Design review of a minibinder against a cyanobacterial response regulator

An isoleucine on a helix of the target, flanked by both nonpolar and acidic side chains, marked the middle of the site. The target was a Cyanophyceae response regulator with CheY-like receiver, AAA-type ATPase and DNA-binding domains, and the sequence used may cover just one domain.

Target sequence: MNDKLVLVVDDEITVREVVQICLEDLGGWRVLLAPSAQEGLKLAATEQPDAIVLDISMPGMDGFAFLDRLKKNPQSQSIPVVLLTAKALWFTPHQLQQLEVAGAISKPFNSLTLSQMIATMLGWE

Starting 65-residue minibinder: SAPYREFREAVGLLIEGALGIPAANGDFDLEEAAARMTPHDRREFMRLYRRLVERHERNVAEEAQ

Computed backbone of the complex, before any changes:
């Protein structure tokens, strides 16, 4: 049962491309891509994906401000977020709970297991 | 060109993720990397790799127009 829609927010074009094919081809999910926080917030509200994969370490984007705006908008406040970021090791489980994210995956990530890791964090198995 | 560089970087991200070695800058030997994978991981890797090749070929065709 793989009818999920996942929004990926990351400013690196090669990362977005690789994450997309990992989630589509191995996860069987539909994927939306956003190169910026502004596009990510717009798509989250209009398309209401089942999850967001977010890099909070993007240059020129404050990922924490993105999470705050996401949670304050009724159209997107319930969408679970998984972090995919070089800063993943900087977060304790307590800090992740306070950010209200489902989990964090560090870059570099295992492309062959990425979709399974996300599914486990979100309870989609 | 930018399309080829992006293609090499994307393949490098796949290799780095699968083998845990530095490859994301596009500096890798594809045959050597694939040979280091288990048969299962190689099949999954080749599936993703073919998807990247298709995207790259489309980008090259569009650039030529």
């Amino acid at each position: 049962m793989n009818d999920k829609l996942v929004l990926v927010v990351d400013d690196e074009i090669t990362v977005r491309e690789v994450v997309q094919i990992c989630l589509e081809d191995l996860g069987g999910w539909r994927v939306l891509l956003a190169p910026s926080a502004q596009e990510g917030l717009k798509l989250a509200a209009t398309e209401q994906p089942d999850a967001i994969v977010l890099d909070i370490s993007m240059p020129g984007m404050d990922g924490f401000a993105f999470l705050d705006r996401l949670k304050k908008n009724p159209q997107s406040q319930s969408i679970p977020v998984v972090l995919l970021t070089a800063k993943a090791l900087w977060f304790t489980p307590h800090q992740l709970q306070q950010l209200e994210v489902a989990g964090a995956i560090s870059k570099p990530f295992n492309s062959l297991t990425l979709s399974q890791m996300i599914a486990t964090m979100l309870g989609w198995e | 060109s930018a399309p080829y560089r992006e293609f090499r970087e994307a393949v490098g991200l796949l290799i780095e993720g699968a083998l845990g070695i530095p490859a994301a800058n596009g500096d890798f030997d594809l045959e050597e990397a694939a040979a280091r994978m288990t048969p299962h991981d190689r099949r999954e890797f080749m599936r993703l790799y073919r998807r990247l090749v298709e995207r790259h070929e489309r980008n090259v065709a569009e650039e030529a127009q």

All structures and binding changes described here were computed from a model of the interface, and none was measured.

That isoleucine, Ile21, met Leu48, Arg51 and Leu52 on the binder's third helix. The binder's first helix lay across target Thr14, Val15 and Val18 and reached the target loop from Pro108 to Leu112. Each mutant was made from, and compared with, the best design so far, called the template.

Mutant 1. The Leu48Glu and Arg51His changes badly hurt predicted binding. Binder Leu48 had nestled among target Ile21, Cys22, Asp25 and Leu26, while binder Arg51 formed salt bridges with target Glu24 and Asp25. The mutant could not be placed reliably. Adding negative charge and removing positive charge beside these acids was a plausible cause.

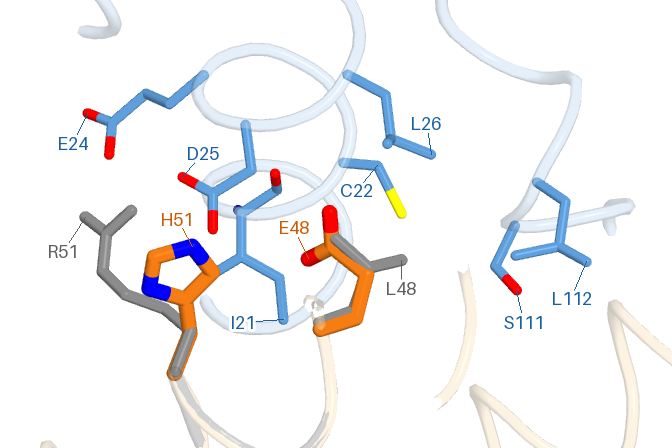
Leu48Glu and Arg51His laid onto the template's pose, with old side chains gray, new ones orange and target residues, including Ile21, Glu24 and Asp25, blue. Here and below, any dashes link polar atoms that lie close in one sampled model; the discussion ignores those that don't recur across predictions.

Mutant 2. The Asp41Asn and Leu48Phe mutations severely compromised predicted affinity. Binder Asp41 had rested on target Leu112, and no dependable model of the new complex emerged. Phenylalanine may have been too bulky for the leucine's place, though neither edit was tested alone.

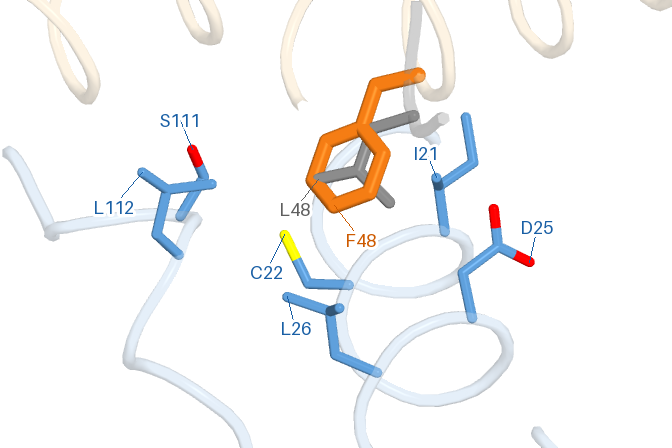
Leu48Phe near target Ile21, Cys22, Asp25 and Leu26.

Mutant 3. Engineered into the template, Leu48Ser and Arg55Pro greatly loosened modelled binding. Binder Arg55 had hydrogen-bonded to target Gln20, but the mutant's position on the target was uncertain. Serine offered less nonpolar surface than leucine and proline can distort a helix, so either could have contributed.

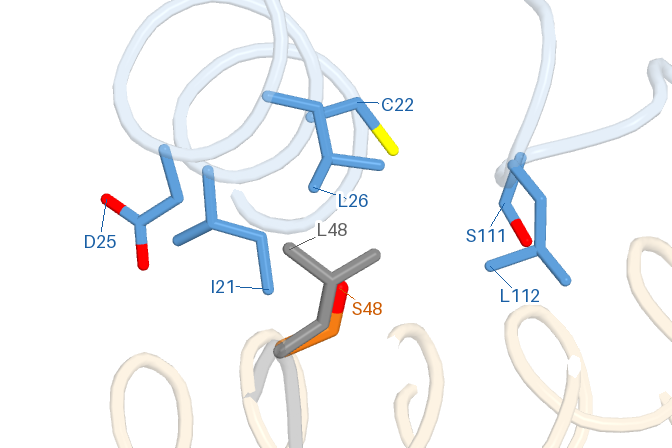
Leu48Ser laid onto the template's pose, near target Ile21, Cys22 and Leu26.

Mutant 4. The Gly17Glu and Phe45Ile mutant looked like a large step backward in predicted binding. Binder Gly17 had only grazed target Phe109, Asn110 and Ser111, as binder Phe45 had target Leu112. No trustworthy arrangement was found for the mutant. Glutamate may have crowded the loop, or losing the ring may have unsettled the binder's fold.

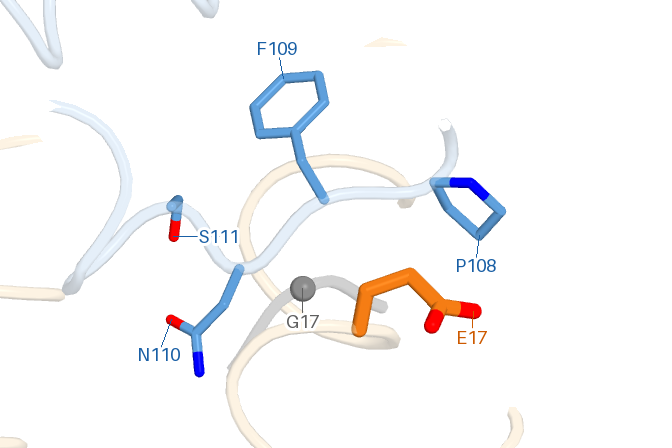
Gly17Glu beside target Pro108, Phe109, Asn110 and Ser111.

Mutant 5. Leu13Phe made the design bind the target worse in the model. The ring kept the leucine's contacts with target Val15 and Val18 and reached Phe109, but left Thr14. Binder Leu48 also lost target Asp25, suggesting that the extra bulk shifted how the binder sat.

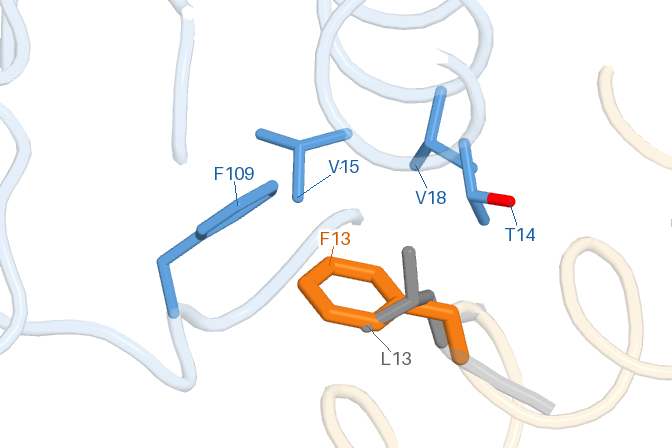
Leu13Phe among target Thr14, Val15, Val18 and Phe109.

Mutant 6. Arg47Ile and Leu48Pro yielded a binder predicted to be about equivalent to the template. Binder position 47 traded a hydrogen bond to the backbone of target Asp25 for packing against Asp25 and Leu26, while the proline kept only target Leu26. Binder Glu44 gained target Leu112, and binder Arg55 gained target Ile21. These gains may have offset the proline's losses. The starting design remained the template.

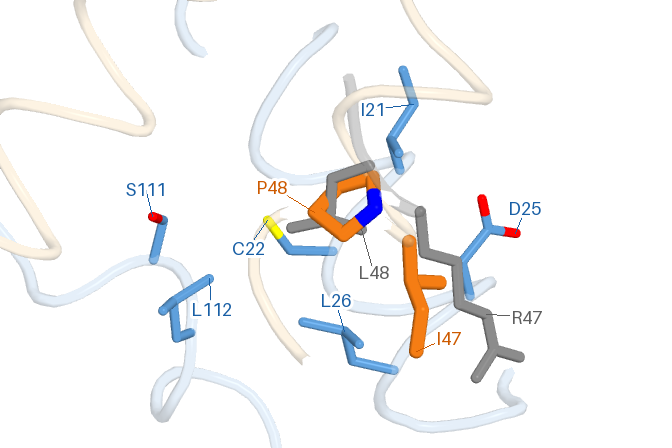
Arg47Ile and Leu48Pro near target Ile21, Asp25 and Leu26.

Mutant 7. The Glu6Leu and Glu9Arg changes greatly helped predicted binding. Both glutamates had merely brushed the target around Thr14. Now both new side chains packed against that threonine, and binder Arg9 also hydrogen-bonded to it and formed a salt bridge with target Glu12. Closer packing and less negative charge near an acidic surface probably helped, though the edits' shares were unknown. This mutant became the template.

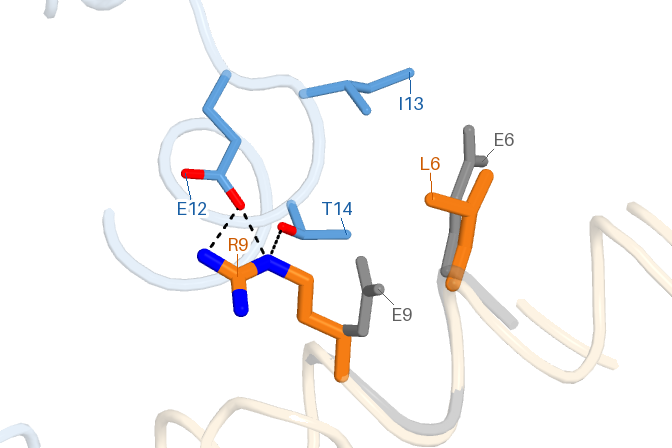
Glu6Leu and Glu9Arg beside target Glu12, Ile13 and Thr14.

Mutant 8. The Ala10Gln and Arg47Ile mutations boosted computed affinity. Where alanine had scarcely reached, binder Gln10 lay against target Thr14 and Val18 and hydrogen-bonded to Glu17. Binder Ile47 met target Leu26 in place of the arginine's bond to the Asp25 backbone. The gains apparently outweighed the losses: binder Arg9 gave up its salt bridge and its packing against target Thr14, and binder Leu14 eased off target Val18. Both edits were carried forward.

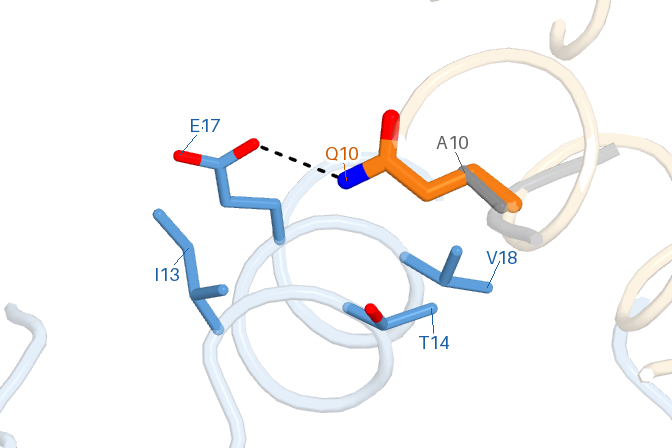
Ala10Gln beside target Thr14, Glu17 and Val18.

Mutant 9. Introduced into the template, Arg51Tyr sharply loosened predicted binding. The arginine had lain across target Ile21 and Asp25 and paired with both Glu24 and Asp25. The tyrosine version had no reliable placement. This single edit suggested that a neutral ring could not replace a long, positive side chain between those acids.

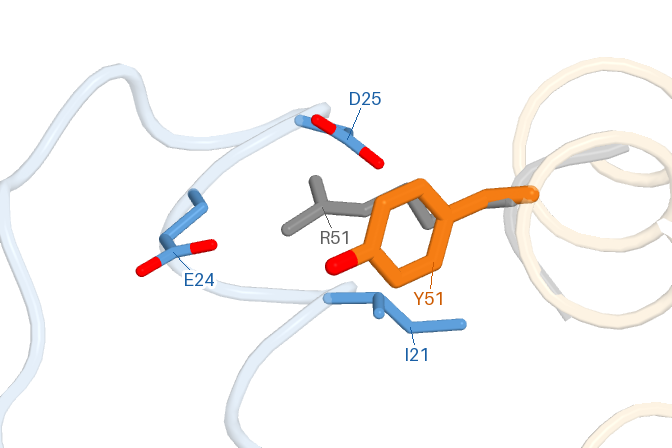
Arg51Tyr near target Ile21, Glu24 and Asp25.

Mutant 10. The Arg55Asn mutant looked like a wash in the predictions. In this template, binder Arg55 packed against target Glu17 and formed a salt bridge with it, whereas asparagine only skimmed target Ile21. That bridge seemed dispensable, perhaps because water competed for the charges. The edit was not kept.

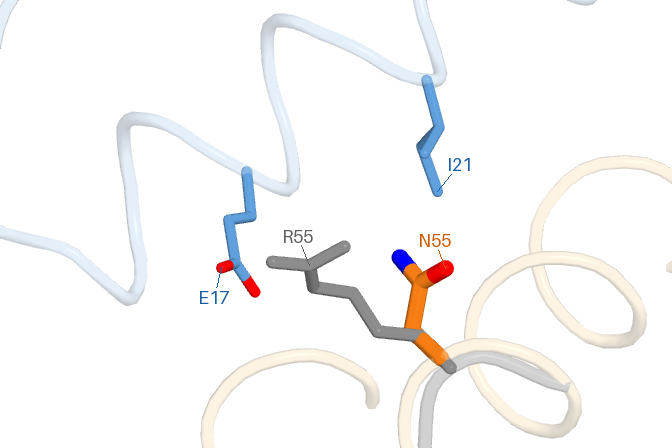
Arg55Asn near target Glu17 and Ile21.

Mutant 11. Leu14Ile made the design bind better, as modelled. The leucine's glancing contacts with target Val18 and Ser111 became firm packing, presumably because a branch nearer the backbone fitted the space. Binder Leu13 gained target Phe109, while binder Glu16 lost target Pro108. The edit joined the template.

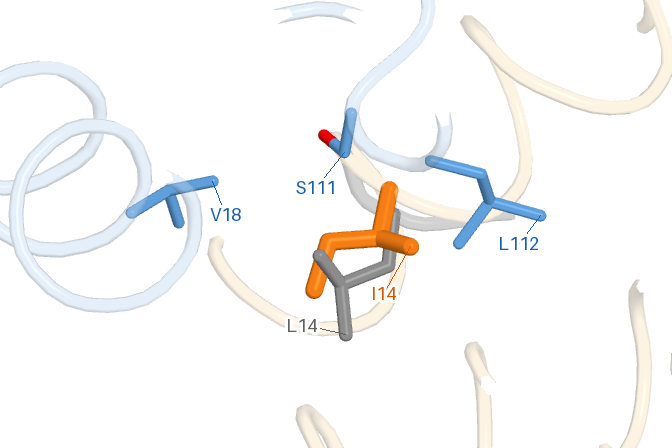
Leu14Ile beside target Val18, Ser111 and Leu112.

Mutant 12. Leu52Phe yielded a binder predicted to be far looser. The leucine had touched only target Ile21, and the ring added Glu17 and Val18, while binder Leu13 lost target Thr14. The contacts did not explain so large a drop, although crowding was possible.

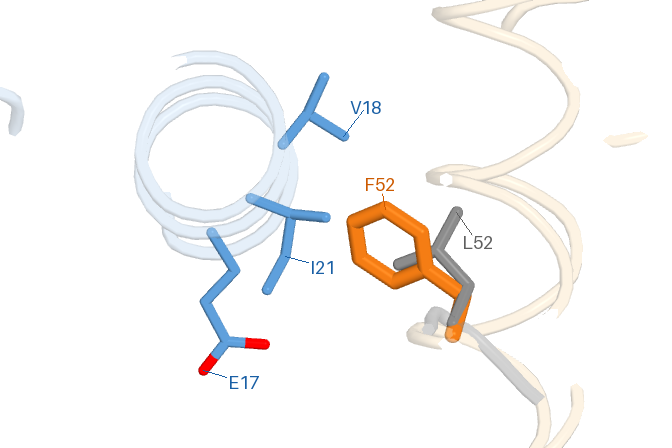
Leu52Phe beside target Glu17, Val18 and Ile21.

Mutant 13. The Leu48Gly and Arg51Lys changes hurt computed binding severely. Binder Leu48 had sat against target Ile21, Cys22, Leu26 and Ser111, but glycine made only faint contact with Ile21 and Leu26. Lysine kept the arginine's packing and its bridge to target Asp25, yet missed Glu24. Binder Glu44 also lost target Leu26. Lost packing, a floppier helix and the missing bridge could each have mattered.

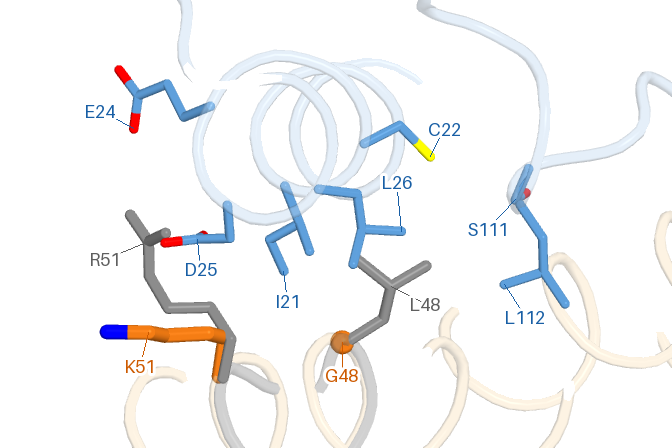
Leu48Gly and Arg51Lys near target Ile21, Glu24, Asp25 and Leu26.

Mutant 14. The Leu13Phe and Leu48Pro mutations compromised predicted affinity. The ring exchanged target Thr14 for Val18, and the proline exchanged target Ile21 and Ser111 for Leu112. Other contacts shifted too: binder Ala18 and Asp41 left target Leu112, for example, while binder Ile14 moved onto it. The result resembled that of Leu13Phe alone, so the proline was not necessarily responsible.

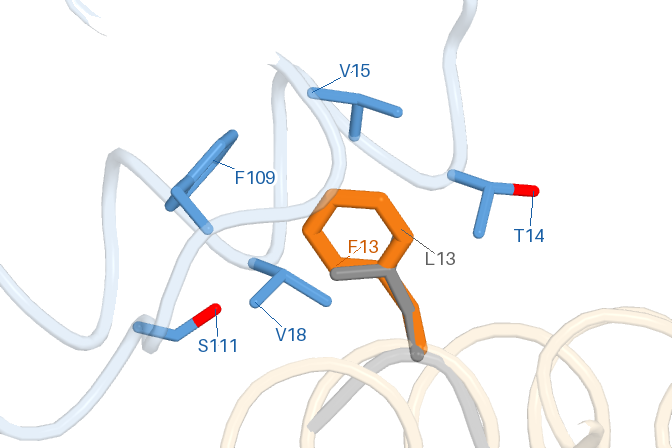
Leu13Phe with target Thr14, Val15, Val18, Phe109 and Ser111.

Mutant 15. Built into the template, Glu44Met roughly preserved modelled binding. Methionine retained the glutamate's contact with target Leu26 and added Leu112. The extra nonpolar contact brought no evident benefit, and the template stayed unchanged.

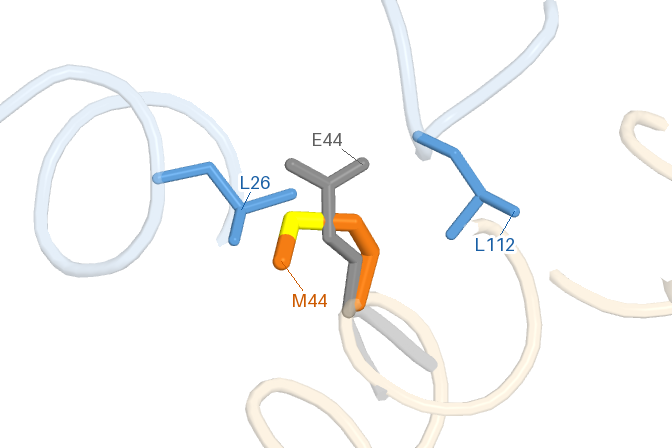
Glu44Met beside target Leu26 and Leu112.

Mutant 16. The Phe45Leu and Arg51Pro mutant looked like a major setback for predicted binding. Binder Phe45 had made only passing contact with target Leu112, while binder Arg51 had bridged target Glu24 and Asp25. The mutant complex could not be modelled with confidence. Proline removed the charge and may have bent the helix, though a cost from Phe45Leu could not be excluded.

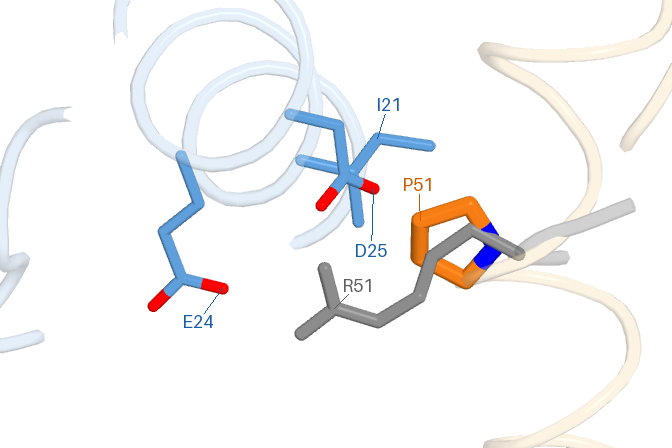
Arg51Pro laid onto the template's pose, near target Ile21, Glu24 and Asp25.

The best design overall was mutant 11, carrying Glu6Leu, Glu9Arg, Ala10Gln, Leu14Ile and Arg47Ile. Its interface was modelled confidently, and it was predicted to bind far better than the start.

Final sequence: SAPYRLFRRQVGLIIEGALGIPAANGDFDLEEAAARMTPHDRREFMILYRRLVERHERNVAEEAQ

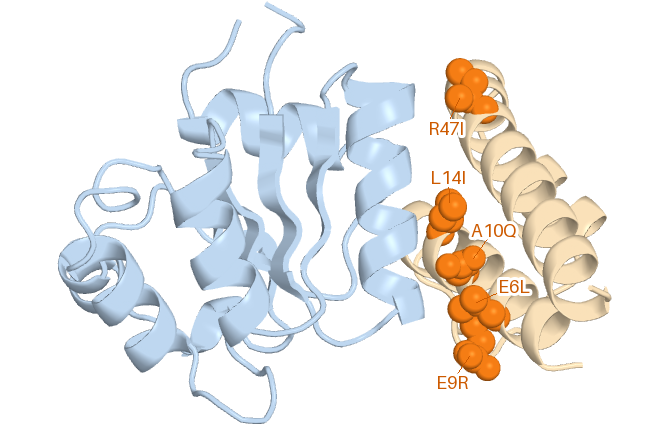
The whole final complex, with the target pale blue, the binder pale orange and the side chains that differ from the start as orange spheres.

On the binder's first helix, the predictions favored close packing around target Thr14 and Val18. Nonpolar Leu6 with positive Arg9 outdid the two glutamates, although Arg9 later lost contacts. Binder Gln10 supplied a hydrogen bond to target Glu17, but shared its credit with Ile47 on the third helix, which covered target Leu26. Leucine was preferred to phenylalanine at binder position 13, and isoleucine to leucine at 14.

On the third helix, the predictions favored binder Arg51 spanning target Glu24 and Asp25, with binder Leu48 and Leu52 against target Ile21. Every mutant lacking Arg51 fared far worse. Binder position 48 was only edited alongside others, and only a proline mutant held level, so leucine remained the safest choice. Binder positions 44 and 55 each tolerated a substitution. The predictions argued against aromatic rings at binder positions 13, 51 and 52 and, less certainly, against replacing binder Gly17 or Phe45.